The target is phosphoribosylglycinamide formyltransferase from Bacteria, and the sequence shown may be one domain of it: MNIAVFASGRGSNLMAIINAIKEGRLNAKVALVISNNSNAGALEIARANGIDALHISRRQFASDEEYIQKLLHELKTRNIELIVLAGYMKKIPPEIVREYQNRILNIHPALLPAFGGPGMYGINVHKAVIDYGVKVTGVTVHIVDEEYDHGPIVMQRVVEVRDDDTPESLAERVLKVEHEIYPQAIELFVEGRVVISGRKVFIKDEN
The starting binder is a nanobody, numbered here sequentially from its first residue: DVQLVESGGGLVQPGGSLRLSCAASESVVIVGAMAWYRQGPGEQRELVAVIITQTNTNYADSVKGRFTISRDNAKNMVYLLMSNLRPEDTAVYYCNRYGKGPWGQGTQVTVSS

The two are predicted to dock like this:
């Protein structure tokens, strides 16, 4: 299975996916990494692992149509079957969401629907969690639709919020869980175990 | 293994049309390339068409311009629209995860006057 990873930053989830593949825990190939930032660490990680790495941002194009066609072309020529968002800060164009309907995954460092939506990314999420005073947080892997953090939920895992947590200590604990479950969620799609009914996702047992 | 079910075959006159359907059992989401194959009487199974995304398709030369493979991700369906059918298109048609996993029962297409 050929996957494309979209990332805006350091790419720690990309590295976790690459490691899961190398260790035989994920039966997939990262065929393409795309970033909107030319200096993103994810692009360096891709190059270091022999993976095609492209800087593609909306600003490089005269129109939305040219930007969208560039993305579709690069996905098509590499026969991309699943899109994996890993710290990607830009909205996926609706045309691509429709082309890859139910084939775009995102990971969010909270228990959606709580602590999602615009502005809820990176350390901001963990700061909001601590400031609110919740006792549990977690990680959500979901299918991407045309709305922020809205699509059907594939997996969730709970993470304890400790009384002495800082945003940084919580982020580190949550990130370890992200690195564990994101490769697992992708493998469910590889194995053909995902069933979608309306907003609900069910995981079929192994045969 | 994902179980696939083919349907929509039948008897049709030369020049006619049929639409074949492929569904996963229990509405399992199939990510990746899907393909239609066919096996005529006394022949080997041959690749007819491949679809990765709605706009990323490929066809055997013998069906190019007559057959259209399509995918409905919302319904989790794959289709083969066959137009201008010829007697040599007579075969059992199979959908598959591009040669992976088990083969289904297929659906019979018969083109005769």
């Amino acid at each position: 299975m050929n996957i494309a990873v979209f990332a805006s930053g350091r790419g720690s989830n990309l590295m976790a996916i690459i490691n899961a593949i190398k260790e035989g825990r994920l039966n997939a190939k990262v065929a393409l990494v795309i970033s909107n930032n030319s200096n993103a660490g994810a692009l360096e990680i891709a190059r270091a692992n022999g993976i095609d790495a492209l800087h593609i941002s909306r600003r490089q194009f005269a129109s939305d149509e040219e930007y969208i066609q560039k993305l579709l072309h690069e996905l098509k020529t590499r026969n991309i079957e699943l899109i994996v968002l890993a710290g990607y800060m830009k909205k996926i164009p609706p045309e691509i969401v429709r082309e890859y309907q139910n084939r775009i995954l995102n990971i969010h460092p909270a228990l959606l629907p709580a602590f999602g939506g615009p502005g809820m990314y990176g350390i901001n999420v963990h700061k909001a969690v601590i400031d609110y005073g919740v006792k549990v947080t977690g990680v959500t892997v979901h299918i991407v639709d045309e709305e922020y953090d809205h699509g059907p939920i594939v997996m969730q895992r709970v993470v304890e919020v400790r009384d002495d947590d800082t945003p940084e200590s919580l982020a580190e604990r949550v990130l370890k869980v992200e690195h564990e479950i994101y490769p697992q969620a992708i493998e469910l799609f590889v194995e053909g175990r995902v069933v979608i009914s309306g907003r609900k996702v069910f995981i079929k047992d192994e045969n | 293994d994902v179980q696939l079910v083919e349907s929509g075959g039948g008897l049709v006159q030369p020049g006619g049309s049929l639409r074949l359907s492929c569904a996963a059992s229990e509405s399992v989401v199939i990510v990746g390339a899907m393909a239609w194959y066919r096996q005529g009487p006394g022949e080997q199974r041959e690749l007819v068409a491949v679809i990765i995304t709605q706009t990323n398709t490929n066809y055997a030369d013998s069906v190019k311009g007559r057959f259209t493979i399509s995918r409905d991700n919302a319904k989790n369906m794959v289709y083969l629209l066959m137009s201008n059918l010829r007697p040599e298109d007579t075969a059992v048609y199979y959908c598959n995860r591009y040669g992976k996993g088990p083969w289904g029962q297929g659906t019979q297409v018969t083109v005769s006057s």
Every structure and every outcome below is computed, with the effect of each sequence change inferred from how a structure prediction model rates the interface, and nothing has been measured.

## Round 1: A33R and T53S

The A33R, T53S variant looks like a better binder than the parent sequence (the best design so far, here the starting one), as predicted. Both substitutions are carried forward. Position 33 is in CDR1, where A33 offers target E81 only a backbone H-bond. R33 instead packs against E81 and forms a salt bridge with it. In CDR2, S53 keeps what T53 has: an H-bond to target E99 and packing on E99 and Y100. Neighbouring Q54 and T55 gain H-bonds to E99 and K76, while V2 and V28 lose their packing on G192. The likeliest reason for the gain is the new charge pairing at E81, though the two changes are not tested separately.

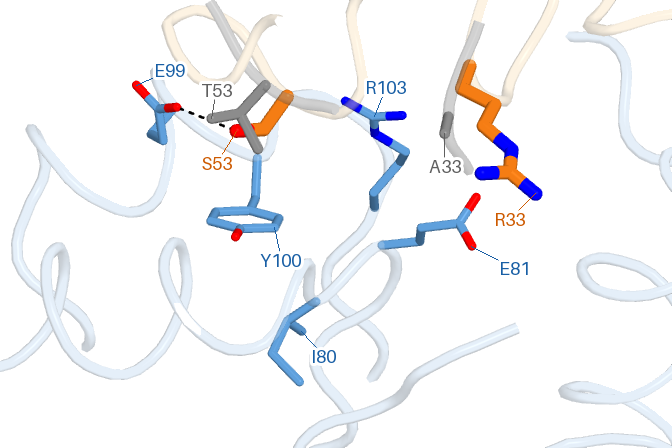
Close-up of A33R and T53S, with the old side chains gray, the new ones orange and the target's residues blue, including E81, E99 and Y100. Each close-up shows one of several predicted models, with close polar atoms joined by dashes; the text follows the consensus of the predictions, so the two can differ.

## Round 2: V31T, T55S and R97Y

If you make V31T, T55S and R97Y in this binder, predicted binding to the target goes down sharply, so the parent sequence stays. In the parent, V31 (CDR1) packs on target R103, F189 and I196. T55 (CDR2) H-bonds to K76 and E99, and the R97 side chain (CDR3) H-bonds to the backbone of G192. The model cannot place the variant reliably, so there are no new contacts to read. Threonine is more polar than valine, which may suit the greasy F189 and I196 less well, but three changes arrive together and the blame cannot be divided.

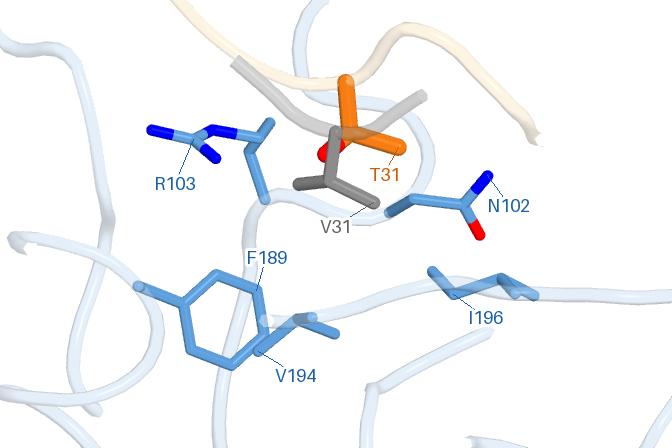
Close-up of V31T, with target residues including R103, F189 and I196.

## Round 3: V29T, R33Y and S53R

With V29T, R33Y and S53R, the binder likely ranks far below the parent sequence, which is kept. V29, in CDR1, pairs backbone to backbone with target I196 and packs on it. R33 holds its salt bridge with E81, and S53 H-bonds to E99. The variant's placement is too uncertain to show what replaces these contacts. Tyrosine carries no positive charge to pair with E81, which probably costs something. R53 could in principle attract E99, yet any such benefit does not rescue the combination.

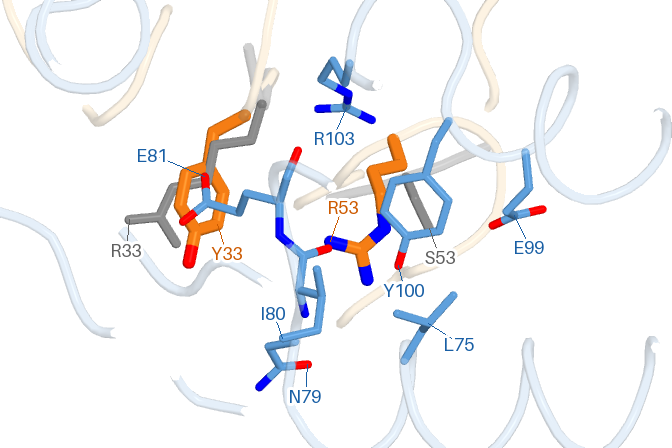
Close-up of R33Y and S53R, laid onto the earlier design's pose, with target residues including E81, E99 and Y100.

## Round 4: V31F and I52Q

The V31F, I52Q variant looks like a far worse binder than the parent sequence, by prediction, and is dropped. V31 sits against target R103, F189 and I196. I52, in CDR2, packs on N79 and uses its backbone to H-bond to R103. With the variant, the predicted interface is no longer trustworthy. Phenylalanine is greasy, like valine, but much larger, so crowding at position 31 is one possible cause. The simultaneous loss of a hydrophobic side chain at 52 is another, and this round cannot choose between them.

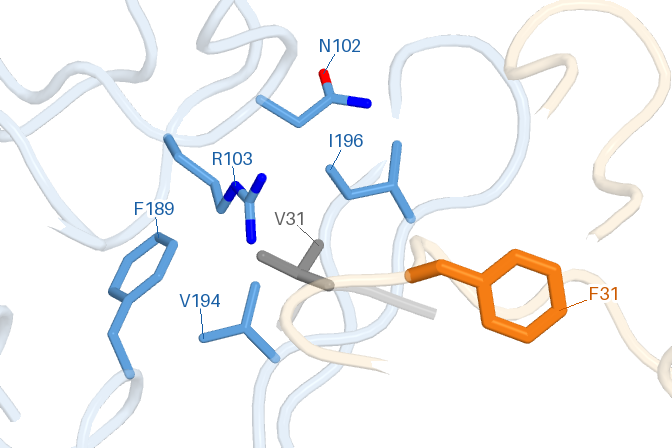
Close-up of V31F, laid onto the earlier design's pose, with target residues including R103, F189 and I196.

## Round 5: S27D, I30F and V31P

If you make S27D, I30F and V31P in this binder, predicted binding to the target goes up, and all three CDR1 substitutions join the parent sequence. Residue 27 is marginal before and after: S27 lies at the edge of contact with target S197, and D27 grazes I196 and S197. I30 has no steady contact, whereas F30 packs on V195. V31 touches R103, F189 and I196, while P31 packs on N102, F189, V194 and I196. More hydrophobic surface against this strand probably helps, but the share owed to each change is unknown.

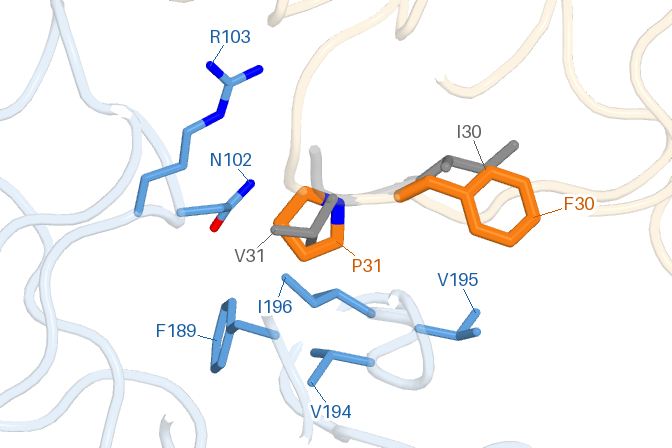
Close-up of I30F and V31P, with target residues including F189, V194, V195 and I196.

## Round 6: V29M and G32Y

With V29M and G32Y, the binder likely ranks far below the parent sequence, which remains in place. Both positions are in CDR1 and both work through their backbones: V29 pairs with target I196, and G32 H-bonds to R103. No dependable pose emerges for the variant. Glycine has no side chain and tyrosine has a large one, so G32Y may well disturb a tight part of the loop. V29M changes at the same time, so this remains a suspicion.

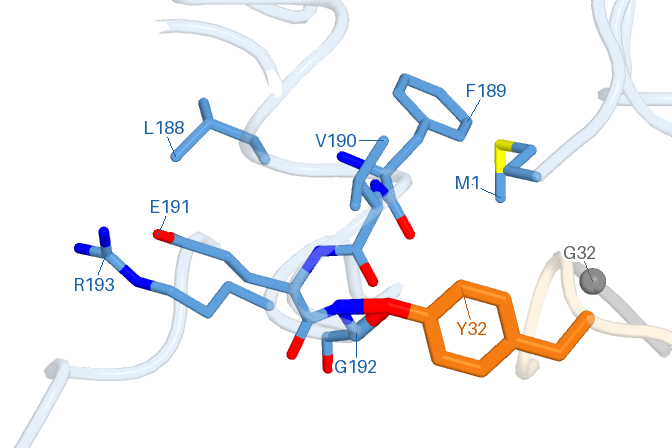
Close-up of G32Y, with target residues including F189, V190, E191 and G192.

## Round 7: G32S, T55I and K100Y

The G32S, T55I, K100Y variant looks like a far worse binder than the parent sequence in the model's estimate, and it is not carried forward. G32 contributes its backbone H-bond to target R103. T55 makes side-chain H-bonds to K76 and E99, a backbone H-bond to E99, and packing on E99. In CDR3, the K100 side chain H-bonds to the backbone of V190. The variant's arrangement cannot be read with confidence. Isoleucine has no polar group to replace threonine's H-bonds, a plausible part of the loss.

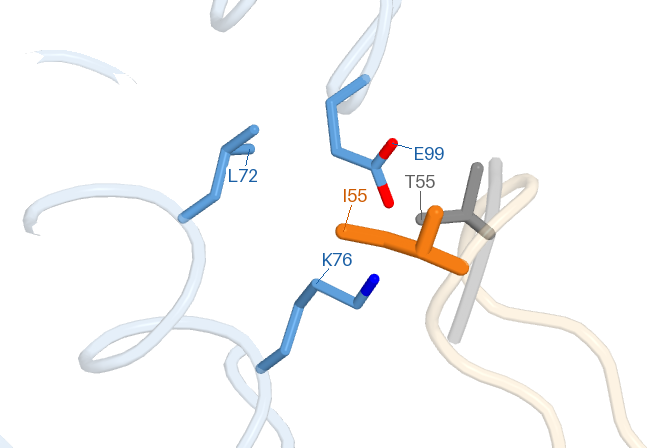
Close-up of T55I, laid onto the earlier design's pose, with target residues L72, K76 and E99.

## Round 8: D27T, T55I and R97M

If you make D27T, T55I and R97M in this binder, predicted binding to the target goes down by a wide margin, and the parent sequence is unchanged. D27 has little contact to lose. T55 again gives up a side chain that H-bonds to target K76 and E99. R97 H-bonds to the backbone of G192, although its positive charge lies close to that of K204. Methionine removes that like-charge contact but cannot make the H-bond. The model gives no firm pose, so the relative weight of these changes stays open.

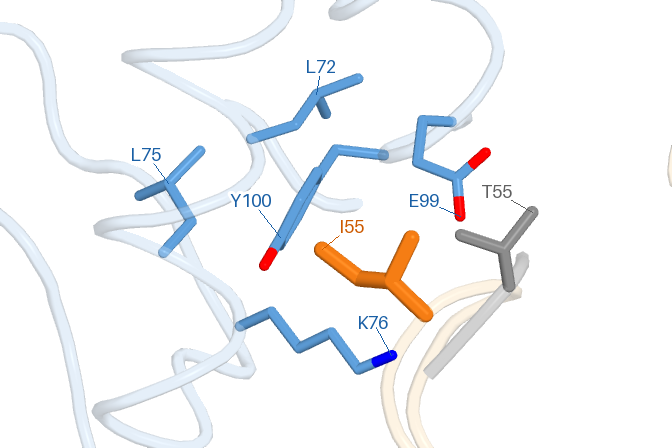
Close-up of T55I, with target residues including K76, E99 and Y100.

## Round 9: V29S and Q54E

With V29S and Q54E, the binder likely ranks far below the parent sequence, so neither substitution is kept. V29 pairs its backbone with target I196. Q54, in CDR2, makes backbone H-bonds with E99 and packs on it. How the variant sits is unclear from the prediction. Glutamate places a negative charge beside the target's own negative E99, so repulsion is a reasonable inference, though V29S may contribute too.

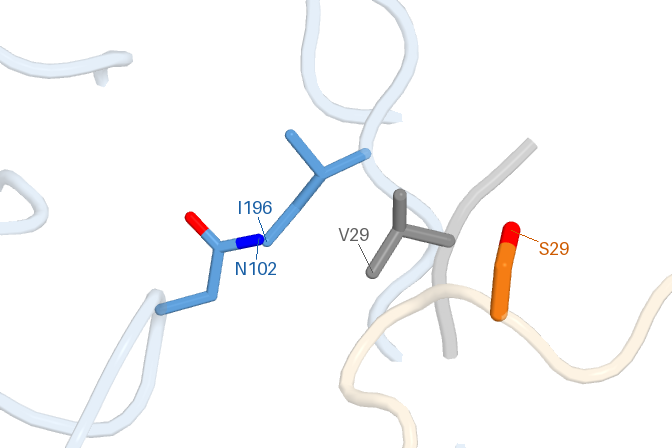
Close-up of V29S, with target residues N102 and I196.

## Round 10: D27L, V28F and S53A

The D27L, V28F, S53A variant looks like a far worse binder than the parent sequence, as modelled, and the parent holds. This time there are contacts to compare. L27 gains packing and backbone pairing with target I196. F28 only grazes G192, V194 and V195, where V28 packs on V195. A53 still packs on E99 and Y100 but loses the H-bond to E99. The whole pose shifts, and F30 lets go of V195. Alanine has no hydroxyl to H-bond with E99, which may matter, but the contacts do not fully explain so large a drop.

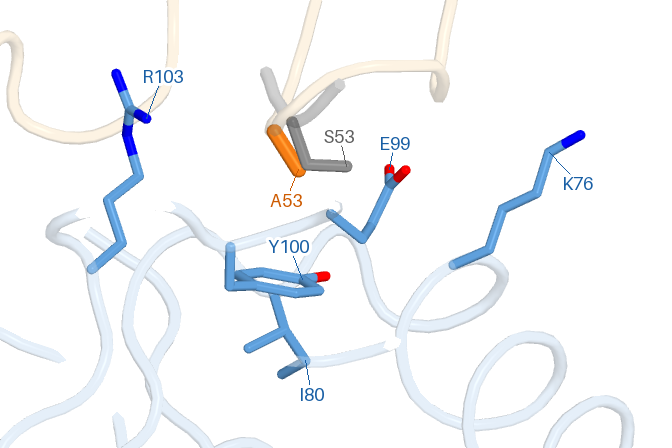
Close-up of S53A, with target residues including E99, Y100 and R103.

## Round 11: D27S, P31V and Q54E

If you make D27S, P31V and Q54E in this binder, predicted binding to the target goes down steeply, and the parent sequence stands. D27S and P31V restore the residues present before round 5, while Q54E is the added change. P31 packs on target N102, F189, V194 and I196, and Q54 lies along E99. The variant yields no reliable contacts. Since S27 and V31 both belong to an earlier, workable parent, the negative charge of E54 near E99 is the more likely problem, but it is not isolated.

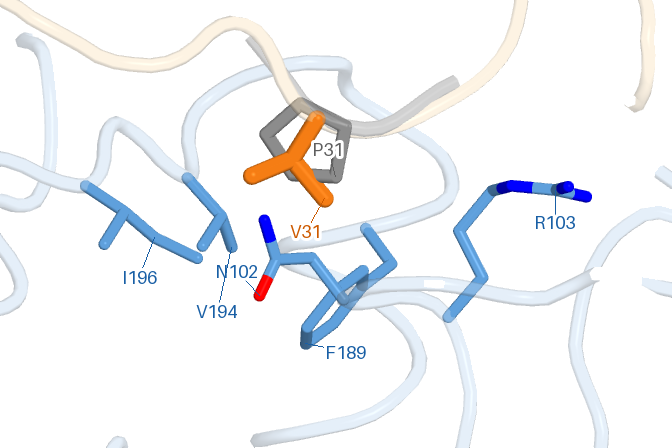
Close-up of P31V, with target residues including N102, F189, V194 and I196.

## Round 12: I52Y, T55N and K100I

With I52Y, T55N and K100I, the binder likely ranks far below the parent sequence, and nothing is carried forward. I52 packs on target N79, T55 H-bonds to K76 and E99, and K100 H-bonds to the backbone of V190. The new interface is not confidently predicted. Isoleucine at 100 cannot make lysine's side-chain H-bond, a likely cost. Asparagine at 55 is still polar, so polarity alone does not appear to be enough there, if that position is at fault.

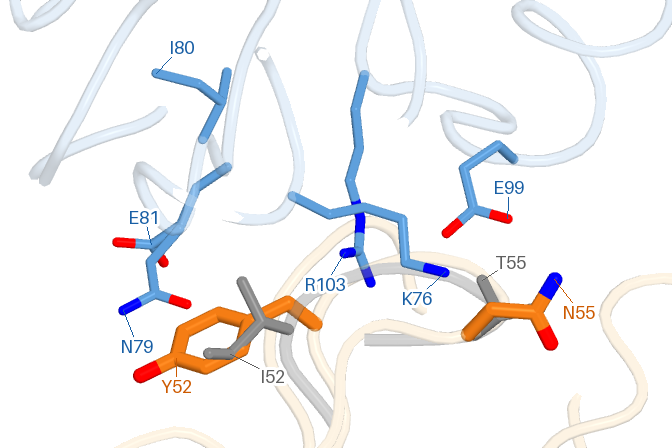
Close-up of I52Y and T55N, laid onto the earlier design's pose, with target residues including K76, N79 and E99.

## Round 13: D27V and T55I

The D27V, T55I variant looks like a far worse binder than the parent sequence, on the prediction, and is set aside. D27 only skims target I196 and S197, whereas T55 is tied to K76 and E99 by H-bonds. Again the pose is too uncertain to compare. Because D27 has so little contact, the loss of threonine's hydroxyl at 55 is the more probable cause, without being proven.

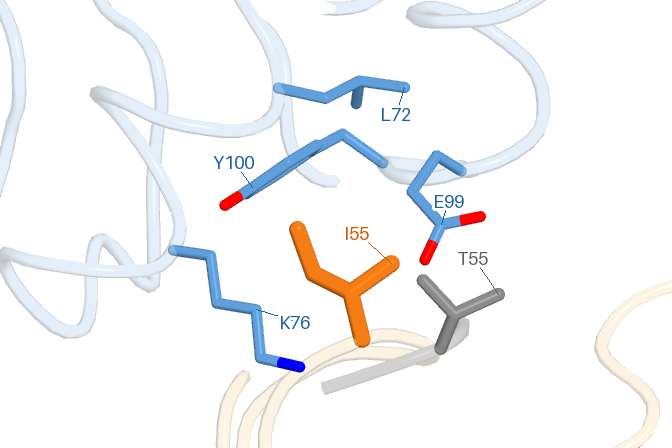
Close-up of T55I, with target residues L72, K76, E99 and Y100.

## Round 14: V29F and R33S

If you make V29F and R33S in this binder, predicted binding to the target goes down, plainly but less severely than in the round before, and the parent sequence stays. F29 keeps the backbone pairing with target I196 and adds packing on N102. S33 H-bonds to E81 and R103 but gives up arginine's salt bridge and packing at E81. Neutral serine cannot replace that charge pairing, which probably accounts for some of the loss.

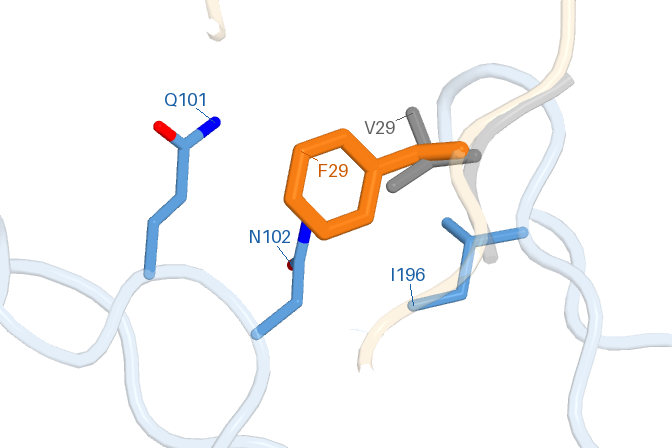
Close-up of V29F, with target residues Q101, N102 and I196.

## Round 15: R33F, N56M and K100E

With R33F, N56M and K100E, the binder likely ranks far below the parent sequence, which is retained. R33 has its salt bridge with target E81. N56, in CDR2, H-bonds through its side chain to N79 and to the backbone of K76, and K100 does the same to the backbone of V190. No trustworthy pose replaces these. Phenylalanine and methionine cannot form those polar contacts, and glutamate reverses the charge at 100, so several losses may add up.

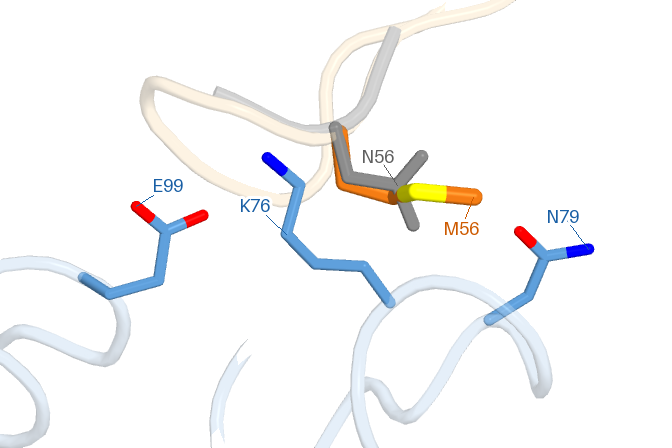
Close-up of N56M, laid onto the earlier design's pose, with target residues K76, N79 and E99.

## Round 16: F30M, I52Q and K100I

The F30M, I52Q, K100I variant looks like a far worse binder than the parent sequence, in computed terms, and is not adopted. F30 packs on target V195, I52 packs on N79, and the K100 side chain H-bonds to the backbone of V190. The variant's contacts cannot be resolved. Losing the lysine H-bond is a plausible contributor, alongside the exchange of greasy I52 for polar glutamine.

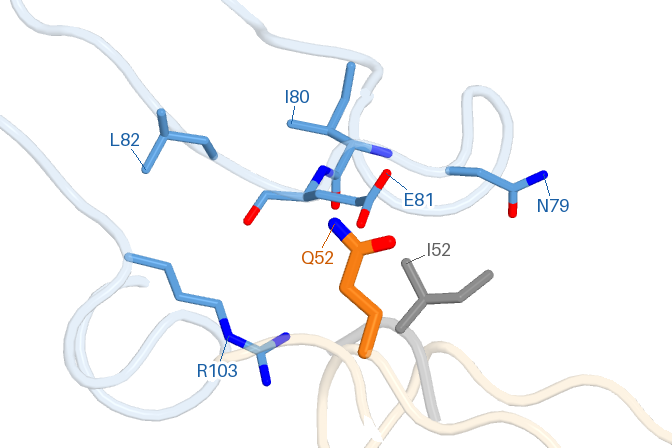
Close-up of I52Q, laid onto the earlier design's pose, with target residues including N79, E81 and R103.

## What this target wants from a binder

The best design is the parent sequence from round 5, which carries S27D, I30F, V31P, A33R and T53S. It is predicted to rank far above the start, with moderate confidence in its interface: DVQLVESGGGLVQPGGSLRLSCAASEDVVFPGRMAWYRQGPGEQRELVAVIISQTNTNYADSVKGRFTISRDNAKNMVYLLMSNLRPEDTAVYYCNRYGKGPWGQGTQVTVSS

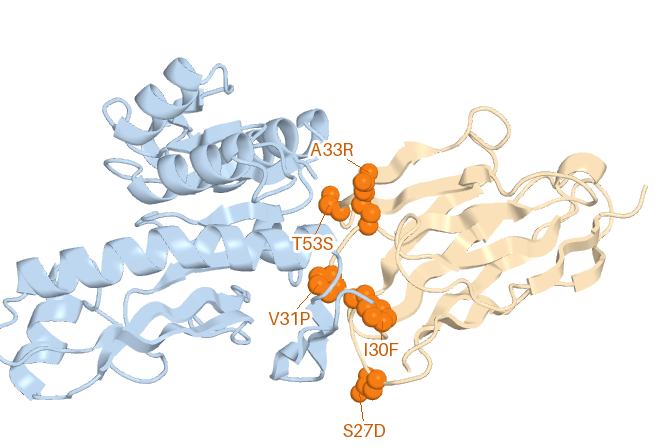
The whole final complex, with the target pale blue, the binder pale orange and the side chains that differ from the start shown as orange spheres.

The predictions favor a CDR1 that lays hydrophobic residues along target V194 to I196, with F30 and P31 serving well and V29 pairing through its backbone. Threonine or phenylalanine at 31 accompanies large losses, as does every replacement tried at 29 except phenylalanine, whose round is less severe. Keep G32 small, and keep arginine at 33, where its positive charge meets E81. Tyrosine, phenylalanine and serine there all come with losses.

In CDR2, the predictions favor a small hydroxyl residue at 53, a neutral Q54 beside E99, and threonine at 55. Serine, asparagine and isoleucine at 55 all appear in failing combinations, so the exact fit may matter as well as the H-bonds. Keep I52 hydrophobic and N56 able to H-bond. In CDR3, keep R97 and K100, whose side chains reach the backbone of G192 and V190.

Avoid adding negative charge near E99, or giving up polar side chains that already have partners. Every round changes at least two residues, so these are preferences drawn from combinations, not verdicts on single substitutions.